The target is the bacterial MaoC like domain protein 10.

Target sequence: MSIAMNHDARAGDELPGFTAGPVSRLGLALYCGASGDHNPIHVDLDFARAAGMDDVFAHGMLSAAYLARLLTNWAPQSALREYAVRFVAITHVGDEVRCTGRVVERFEAQGEARLRVELHARSQTGELRLSGVAVLAVR

Starting minibinder sequence: MKEKLVKKFTKVMPLDVLYKPAAVVEKGEPDKTLESLFSEEEYEEIKEAFKEFFKELDDGALENPDYIATLHIKVENGKAKVEITIEKRSEEDQ

A model of the two together, with the target as the first chain:
């Protein structure tokens, strides 16, 4: 059961965690077609190995989408005001994408209460993959 | 501290660019793809920009600690301004 944002959300509150994956080669092939990002390093094992990788690996935008799901699990998509992420490390086939978020600030802007949420996506062994911040309207 | 811009992509688009392709992976069958959401010219521009940006990142920029690659989305009046940047620290500041 996911817990939705309440009107009294405040600094210190943690969002319900969200875990995607594990990442699979089939999933990357589907994402390739759906997104139009056809870089063969994500889907062609011979290409990836010729480029020095042990395997294909996840598209960065796929991981960013998973981290954004943490937010839409908690608040409607219409509440989003800002989403900023830094791509820190490659997510590999077999990895989970474990997403967490914590409210770090409640503030007023443009006549609206807003929350700033610090975001992280980590592998199943705790390695950081994405780091980010979102701004959500309070609902 | 100084960063030099390596690549930047900026475009106003629906948030669908973030969410829709990943939903295909979750469901195993697409409802819509990005191609169906844009004109042919817009889609080719988006594909080429993403190809250039993520190819640089995929080819090793991510593994170099002097690189900073970010996705930044600001939502205004129901439209998302999507900005993707790669910056590299100045060699003089390393």
């Amino acid at each position: 059961m996911s817990i939705a944002m309440n009107h009294d959300a405040r600094a210190g509150d943690e969002l319900p965690g969200f875990t995607a994956g594990p990442v699979s080669r089939l999933g990357l092939a589907l994402y390739c077609g759906a997104s139009g990002d056809h870089n063969p390093i994500h889907v062609d094992l011979d290409f990836a190995r010729a480029a020095g990788m042990d395997d294909v690996f996840a598209h960065g935008m796929l991981s960013a989408a998973y981290l954004a799901r943490l937010l839409t699990n908690w608040a409607p998509q219409s509440a989003l005001r800002e989403y900023a992420v830094r791509f820190v490390a490659i997510t590999h086939v077999g990895d989970e994408v474990r997403c967490t978020g914590r409210v770090v600030e409640r503030f007023e802007a443009q006549g609206e209460a807003r929350l700033r949420v610090e975001l992280h996506a980590r592998s199943q062994t705790g390695e950081l993959r994405l780091s980010g911040v979102a701004v959500l309207a309070v609902r | 501290m100084k960063e030099k811009l390596v690549k930047k992509f900026t475009k106003v688009m629906p948030l669908d660019v973030l969410y829709k392709p990943a939903a295909v992976v979750e469901k195993g069958e697409p409802d819509k793809t990005l191609e169906s959401l844009f004109s042919e010219e817009e889609y080719e521009e988006i594909k080429e920009a993403f190809k250039e940006f993520f190819k640089e990142l995929d080819d090793g920029a991510l593994e170099n600690p002097d690189y900073i690659a970010t996705l930044h989305i600001k939502v205004e009046n129901g439209k998302a301004k999507v900005e993707i940047t790669i910056e590299k620290r100045s060699e003089e500041d390393q």

All structures and effects described here come from computation, and none has been measured experimentally.

## Candidate 1

The change p.Tyr67Gln scores above the starting binder and becomes the working design. Tyr67, in the binder's second strand, only grazes target Arg86, and glutamine makes no lasting contact. Elsewhere, binder Phe50 gains packing against target Ser35, while Leu71 loses packing against target Tyr83 and Val85. Any benefit is probably indirect.

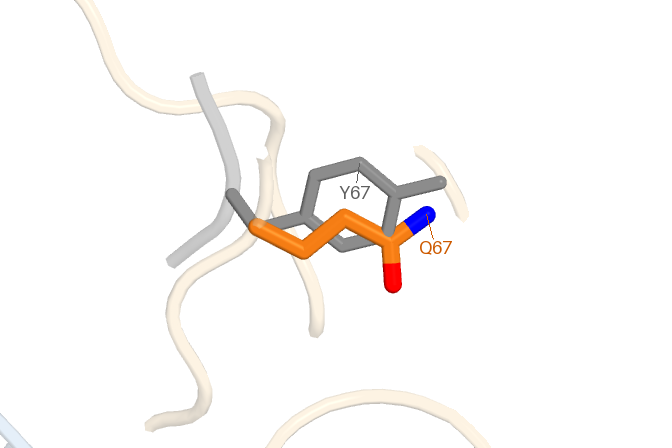
Close-up of p.Tyr67Gln, with the old side chain gray and the new one orange; target residues, blue in these views, are too distant to be drawn here. Here and below, any dashes link polar atoms that lie close in one sampled model; only those that persist from model to model count as bonds in the text.

## Candidate 2

With p.Tyr43Trp, the binder scores below the working design. Tyr43, in the second helix, has no steady target contact, whereas tryptophan reaches target Ser35 and Gly36. Binder Phe50 loses its own contact with Ser35, so the larger ring may disturb existing packing.

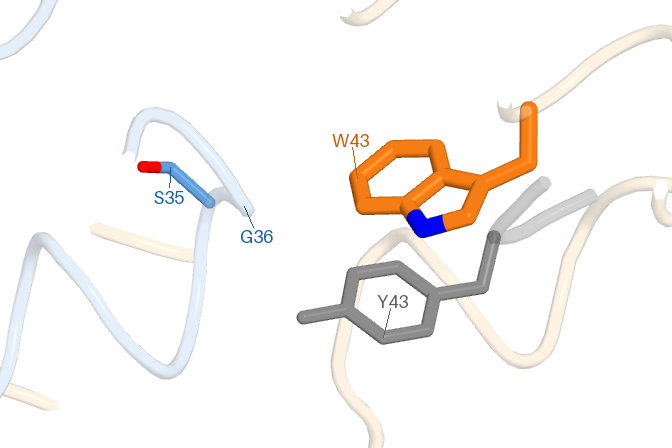
The p.Tyr43Trp change beside target Ser35 and Gly36, with the old binder overlaid on the new pose.

## Candidate 3

The p.Leu15Tyr candidate scores above the working design and replaces it. In the first helix, Leu15 packs against target Gln77 and Leu80. Tyrosine gives up Leu80 but stays against Gln77 and hydrogen-bonds to its backbone, a polar contact that a leucine side chain cannot make and that may explain the gain.

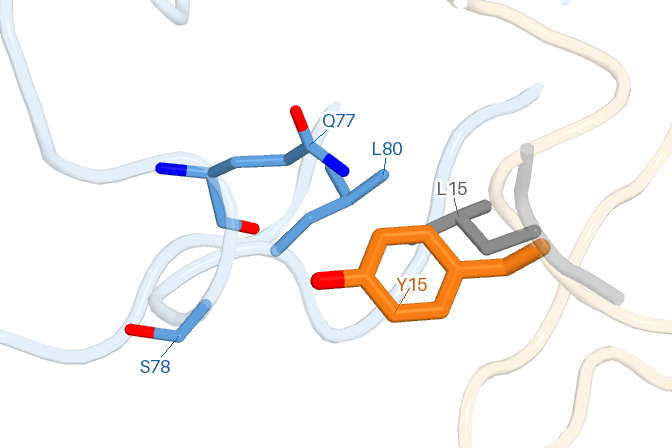
The p.Leu15Tyr change with target Gln77, Ser78 and Leu80.

## Candidate 4

Together, p.Leu18Tyr/p.Tyr19His score far below the working design. Binder Leu18 nestles against target Ala64, Ala65, Ala68 and Tyr83, of which tyrosine keeps only Ala68. Histidine trades Tyr19's packing on target Thr72 and Gln77 for glancing contact with Arg69 and Gln77. The alanine-rich surface seems to suit a compact aliphatic group, although either change could be responsible.

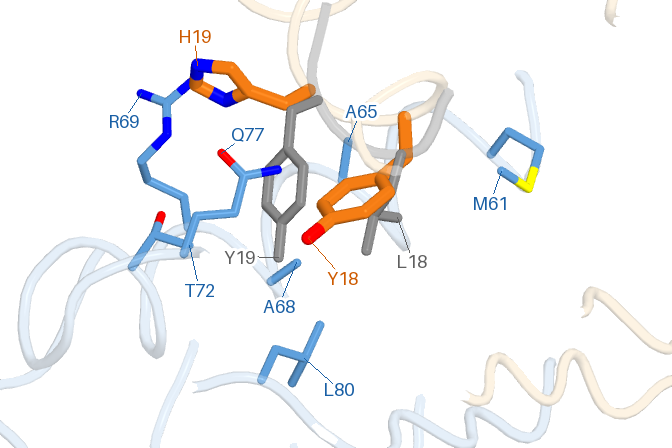
The p.Leu18Tyr/p.Tyr19His changes near target Ala65, Ala68, Arg69, Thr72 and Gln77.

## Candidate 5

The pair p.Lys8Glu/p.Asp58Pro scores far below the working design. Neither residue at position 8, in the first strand, holds a target contact. Binder Asp58 hydrogen-bonds to target His42 and the Gly60 backbone and packs against His42 and Phe57. Proline loses all of this and may distort the second helix, making it the likelier cause.

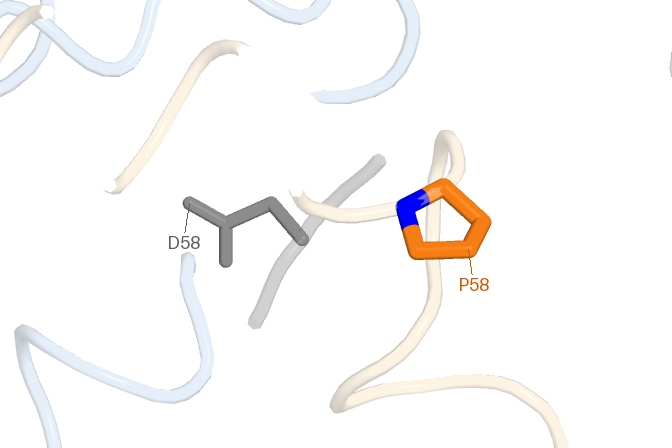
The p.Asp58Pro change, with the old binder overlaid on the new pose and no target residue near enough to draw.

## Candidate 6

Combining p.Tyr19Phe/p.Glu63Leu gives a score below the working design. Phe19 keeps target Gln77 but exchanges Thr72 for Ala68, while binder Leu18 loses Ala64 and Ala68 and Asp16 loses its hydrogen bond to Gln77. Leu63 retains the glutamate's packing on target Met53 and Phe57 and adds Ile41. Looser contact along the first helix may outweigh that hydrophobic gain.

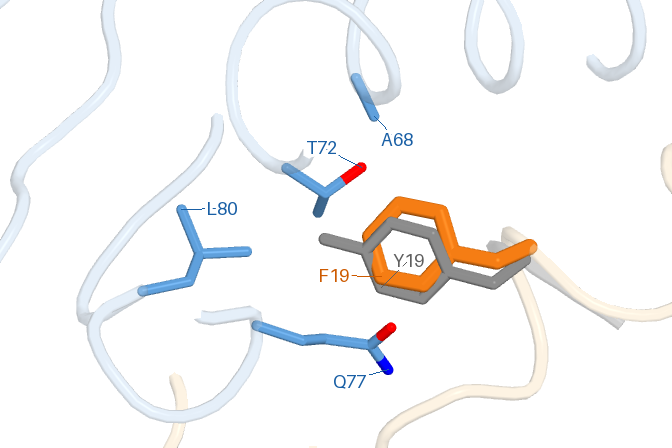
The p.Tyr19Phe change with target Ala68, Thr72, Gln77 and Leu80.

## Candidate 7

The binder carrying p.Leu57Phe/p.Leu62Glu scores below the working design. In the second helix, Leu57 packs against target Met61 and Phe87, and Leu62 against Phe87, Ala89 and Ile90. The new phenylalanine finds no steady partner, and glutamate merely brushes Ile90 and nearby residues. A charged group is plausibly ill suited to this nonpolar patch, but both changes remove packing.

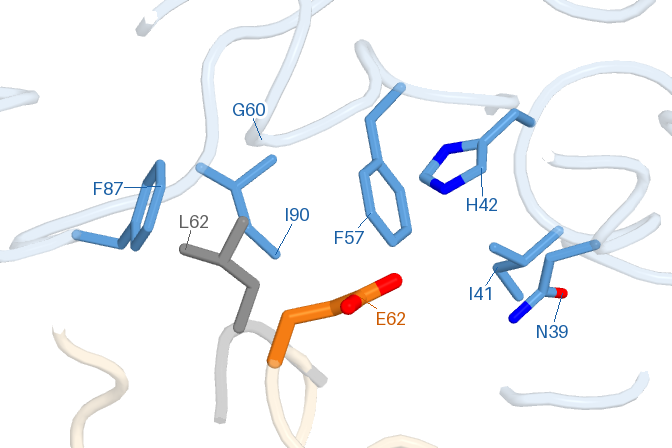
The p.Leu62Glu change near target Asn39, Ile41, His42, Phe57, Phe87 and Ile90.

## Candidate 8

The change p.Glu48Asp scores about level with the working design and is not retained. Neither acid makes steady target contact from this second-helix position. Binder Leu62 moves from target Phe87 and Ala89 to Ile41 and Met53, apparently an even exchange.

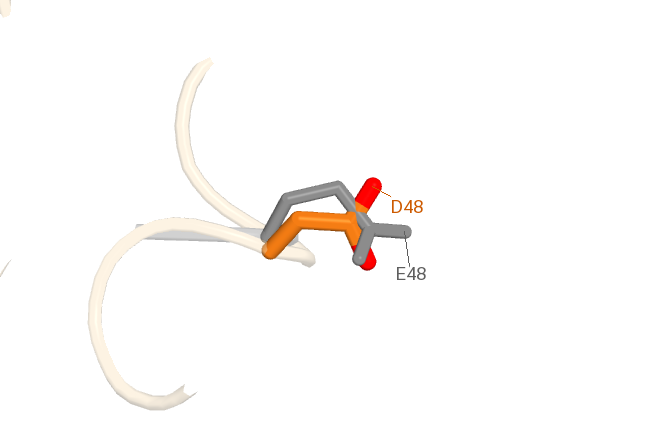
The p.Glu48Asp change, with no target residue close enough to appear.

## Candidate 9

Introducing p.Phe54Gln puts the score far below the working design. Binder Phe54 rests on target Met61, whereas glutamine lies against Asp37, and binder Asp58 loses its hydrogen bond to the target Gly60 backbone. Methionine pairs well with aromatic rings, and losing that contact probably unsettles the second helix.

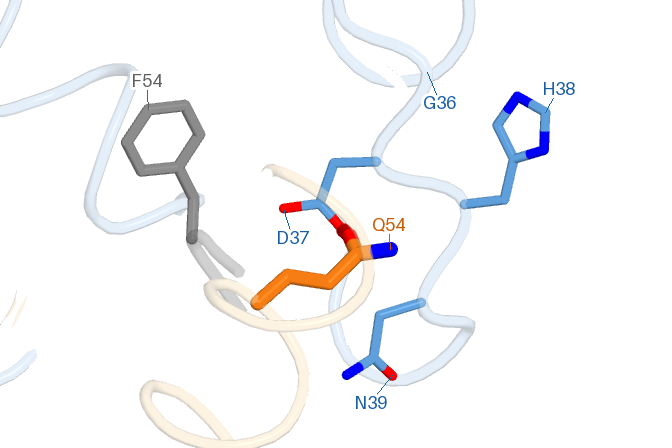
The p.Phe54Gln change near target Gly36, Asp37, His38 and Asn39, with the old binder overlaid on the new pose.

## Candidate 10

The p.Asp58His/p.Arg89Trp candidate scores far below the working design. Histidine removes a like-charge approach to target Asp37 and packs against Asn39 and His42, but lacks the aspartate's hydrogen bonds. In a binder loop, Trp89 packs against target Arg86 in place of Arg89's hydrogen bond to the Val88 backbone. The lost bonds may matter more than the new packing, though the changes are not tested separately.

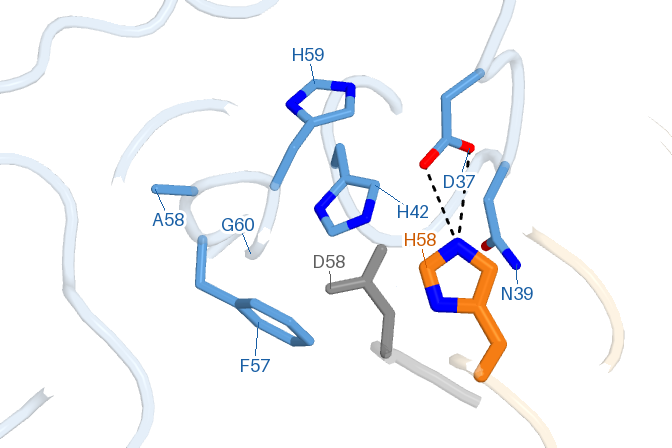
The p.Asp58His change near target Asp37, Asn39, His42, Phe57 and Gly60.

## Candidate 11

With p.Asp93Glu, the score is essentially unchanged, and the working design stays. Either acid forms a salt bridge from the binder's tail to target Arg86, suggesting that this contact tolerates a longer side chain.

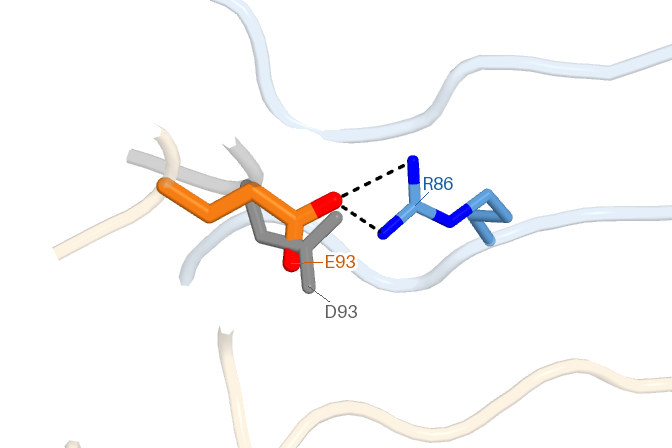
The p.Asp93Glu change with target Arg86.

## Candidate 12

The change p.Val24Ile scores far below the working design. Both side chains pack against target Ala34 from the first helix. Farther away, binder Leu62 loses target Phe87 and Ala89, but it also does so in candidate 8 without penalty. The contacts do not explain so large a drop.

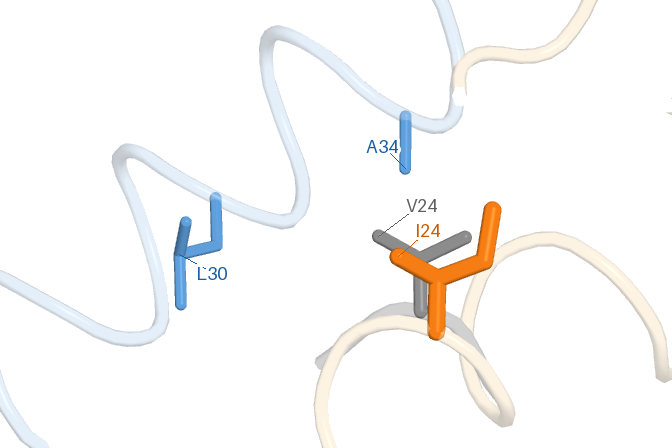
The p.Val24Ile change with target Leu30 and Ala34.

## Candidate 13

The pair p.Leu34Ile/p.Leu57Phe scores below the working design. Isoleucine at loop position 34 keeps target Ser35 and adds Gly36, while its backbone hydrogen bond moves from Ala34 to Gly33. Phenylalanine at 57 again loses Met61 and Phe87, and binder Phe50 and Phe54 also leave Met61. The repetition suggests that leucine fits position 57 better, although the phenylalanine is never tested alone.

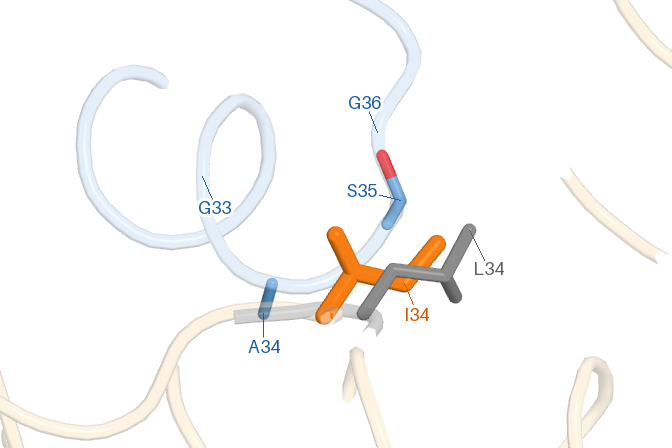
The p.Leu34Ile change with target Gly33, Ala34, Ser35 and Gly36.

## Candidate 14

For p.Leu18Arg/p.Tyr19Arg, the score falls far below the working design. Neither arginine holds a target contact, so packing on the alanine patch, Tyr83, Thr72 and Gln77 disappears. The binder shifts, and its Pro21 leaves target Tyr31 and Ala34. Long, charged side chains appear to be poor substitutes on this largely nonpolar surface.

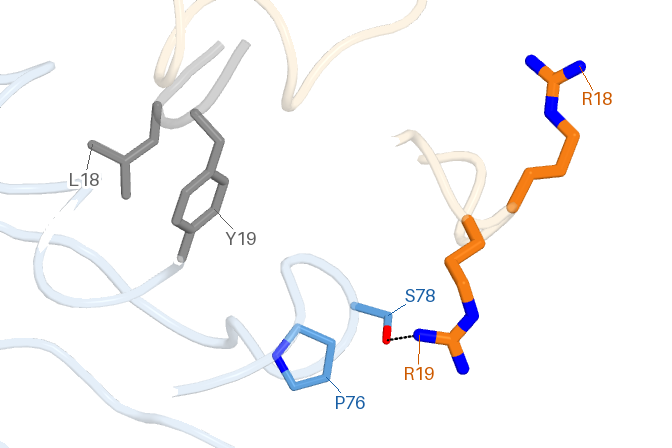
The p.Leu18Arg/p.Tyr19Arg changes near target Pro76 and Ser78, with the old binder overlaid on the new pose.

## Candidate 15

The binder with p.Glu26Asp/p.Lys51Leu scores far below the working design. Aspartate preserves Glu26's salt bridge to target Arg69, and leucine, like Lys51, only skims target Gly36 and Asp37. Binder Val25 loses target Leu30, and Leu62 loses Phe87. Removing a positive charge near Asp37 could contribute, but the contacts leave the size of the drop unexplained.

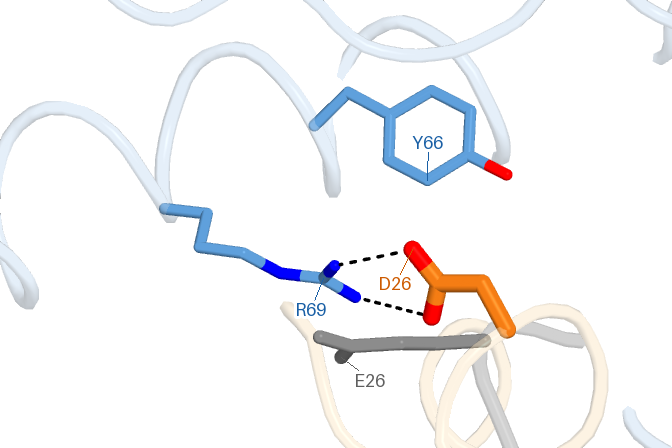
The p.Glu26Asp change with target Tyr66 and Arg69.

## Candidate 16

Together, p.Tyr15Leu/p.Gly60Asn score above the working design and are carried forward. The restored Leu15 packs against target Leu80 and gives up the tyrosine's contacts with Gln77. Position 60 has no steady contact before or after, but nearby binder Lys55, Asp58 and Ala61 gain packing on target Asn39, His59 and Ile90, respectively, while Leu62 leaves Phe87, Ala89 and Ile90. Only Asn60 separates this sequence from the lower-scoring candidate 1, so it appears to help, perhaps by restricting the second helix's flexibility.

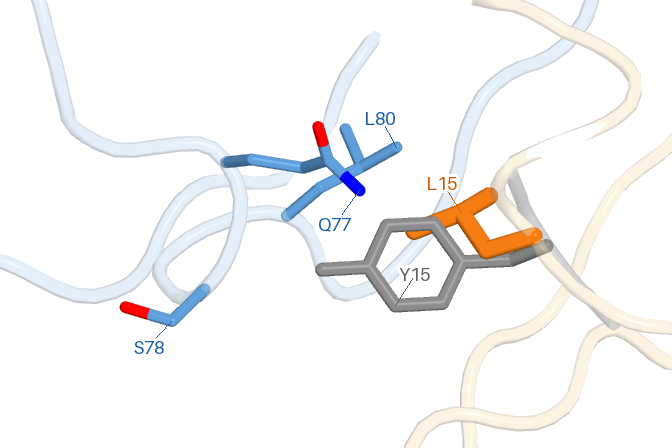
The p.Tyr15Leu change with target Gln77, Ser78 and Leu80.

## Resulting design

Candidate 16 is the best overall. It differs from the starting binder by p.Gly60Asn/p.Tyr67Gln, scores far above it and has a confidently predicted interface.

Final sequence: MKEKLVKKFTKVMPLDVLYKPAAVVEKGEPDKTLESLFSEEEYEEIKEAFKEFFKELDDNALENPDQIATLHIKVENGKAKVEITIEKRSEEDQ

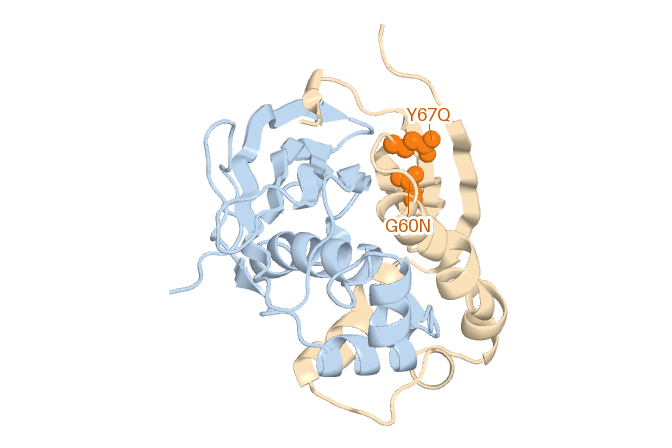
The final complex, with the target pale blue, the binder pale orange and side chains that differ from the start shown as orange spheres.

On the binder's first helix, the predictions favor a compact hydrophobic residue at 18 against target Ala64, Ala65, Ala68 and Tyr83, alongside Tyr19 against Thr72 and Gln77. Valine is preferred to isoleucine at 24, while position 15 accommodates leucine or tyrosine. On the second helix, they favor Phe54 and Leu57 against target Met61, a nonpolar residue at 62, and Asp58 hydrogen-bonding to target His42 and the Gly60 backbone. Several of these preferences rest on paired changes.

The modelled interface also pairs the backbone of binder residues 69, 71, 73 and 75 with the target strand from Phe87 to Arg81, a feature not directly tested. Acids at binder positions 26 and 93 meet target Arg69 and Arg86.

The predictions disfavor charged or polar replacements in the hydrophobic patches, larger side chains at 18, 24, 43 and 57, and loss of the Asp58 hydrogen bonds. They favor Asn60 and Gln67 even though neither holds a target contact, so positions beside the interface also deserve attention.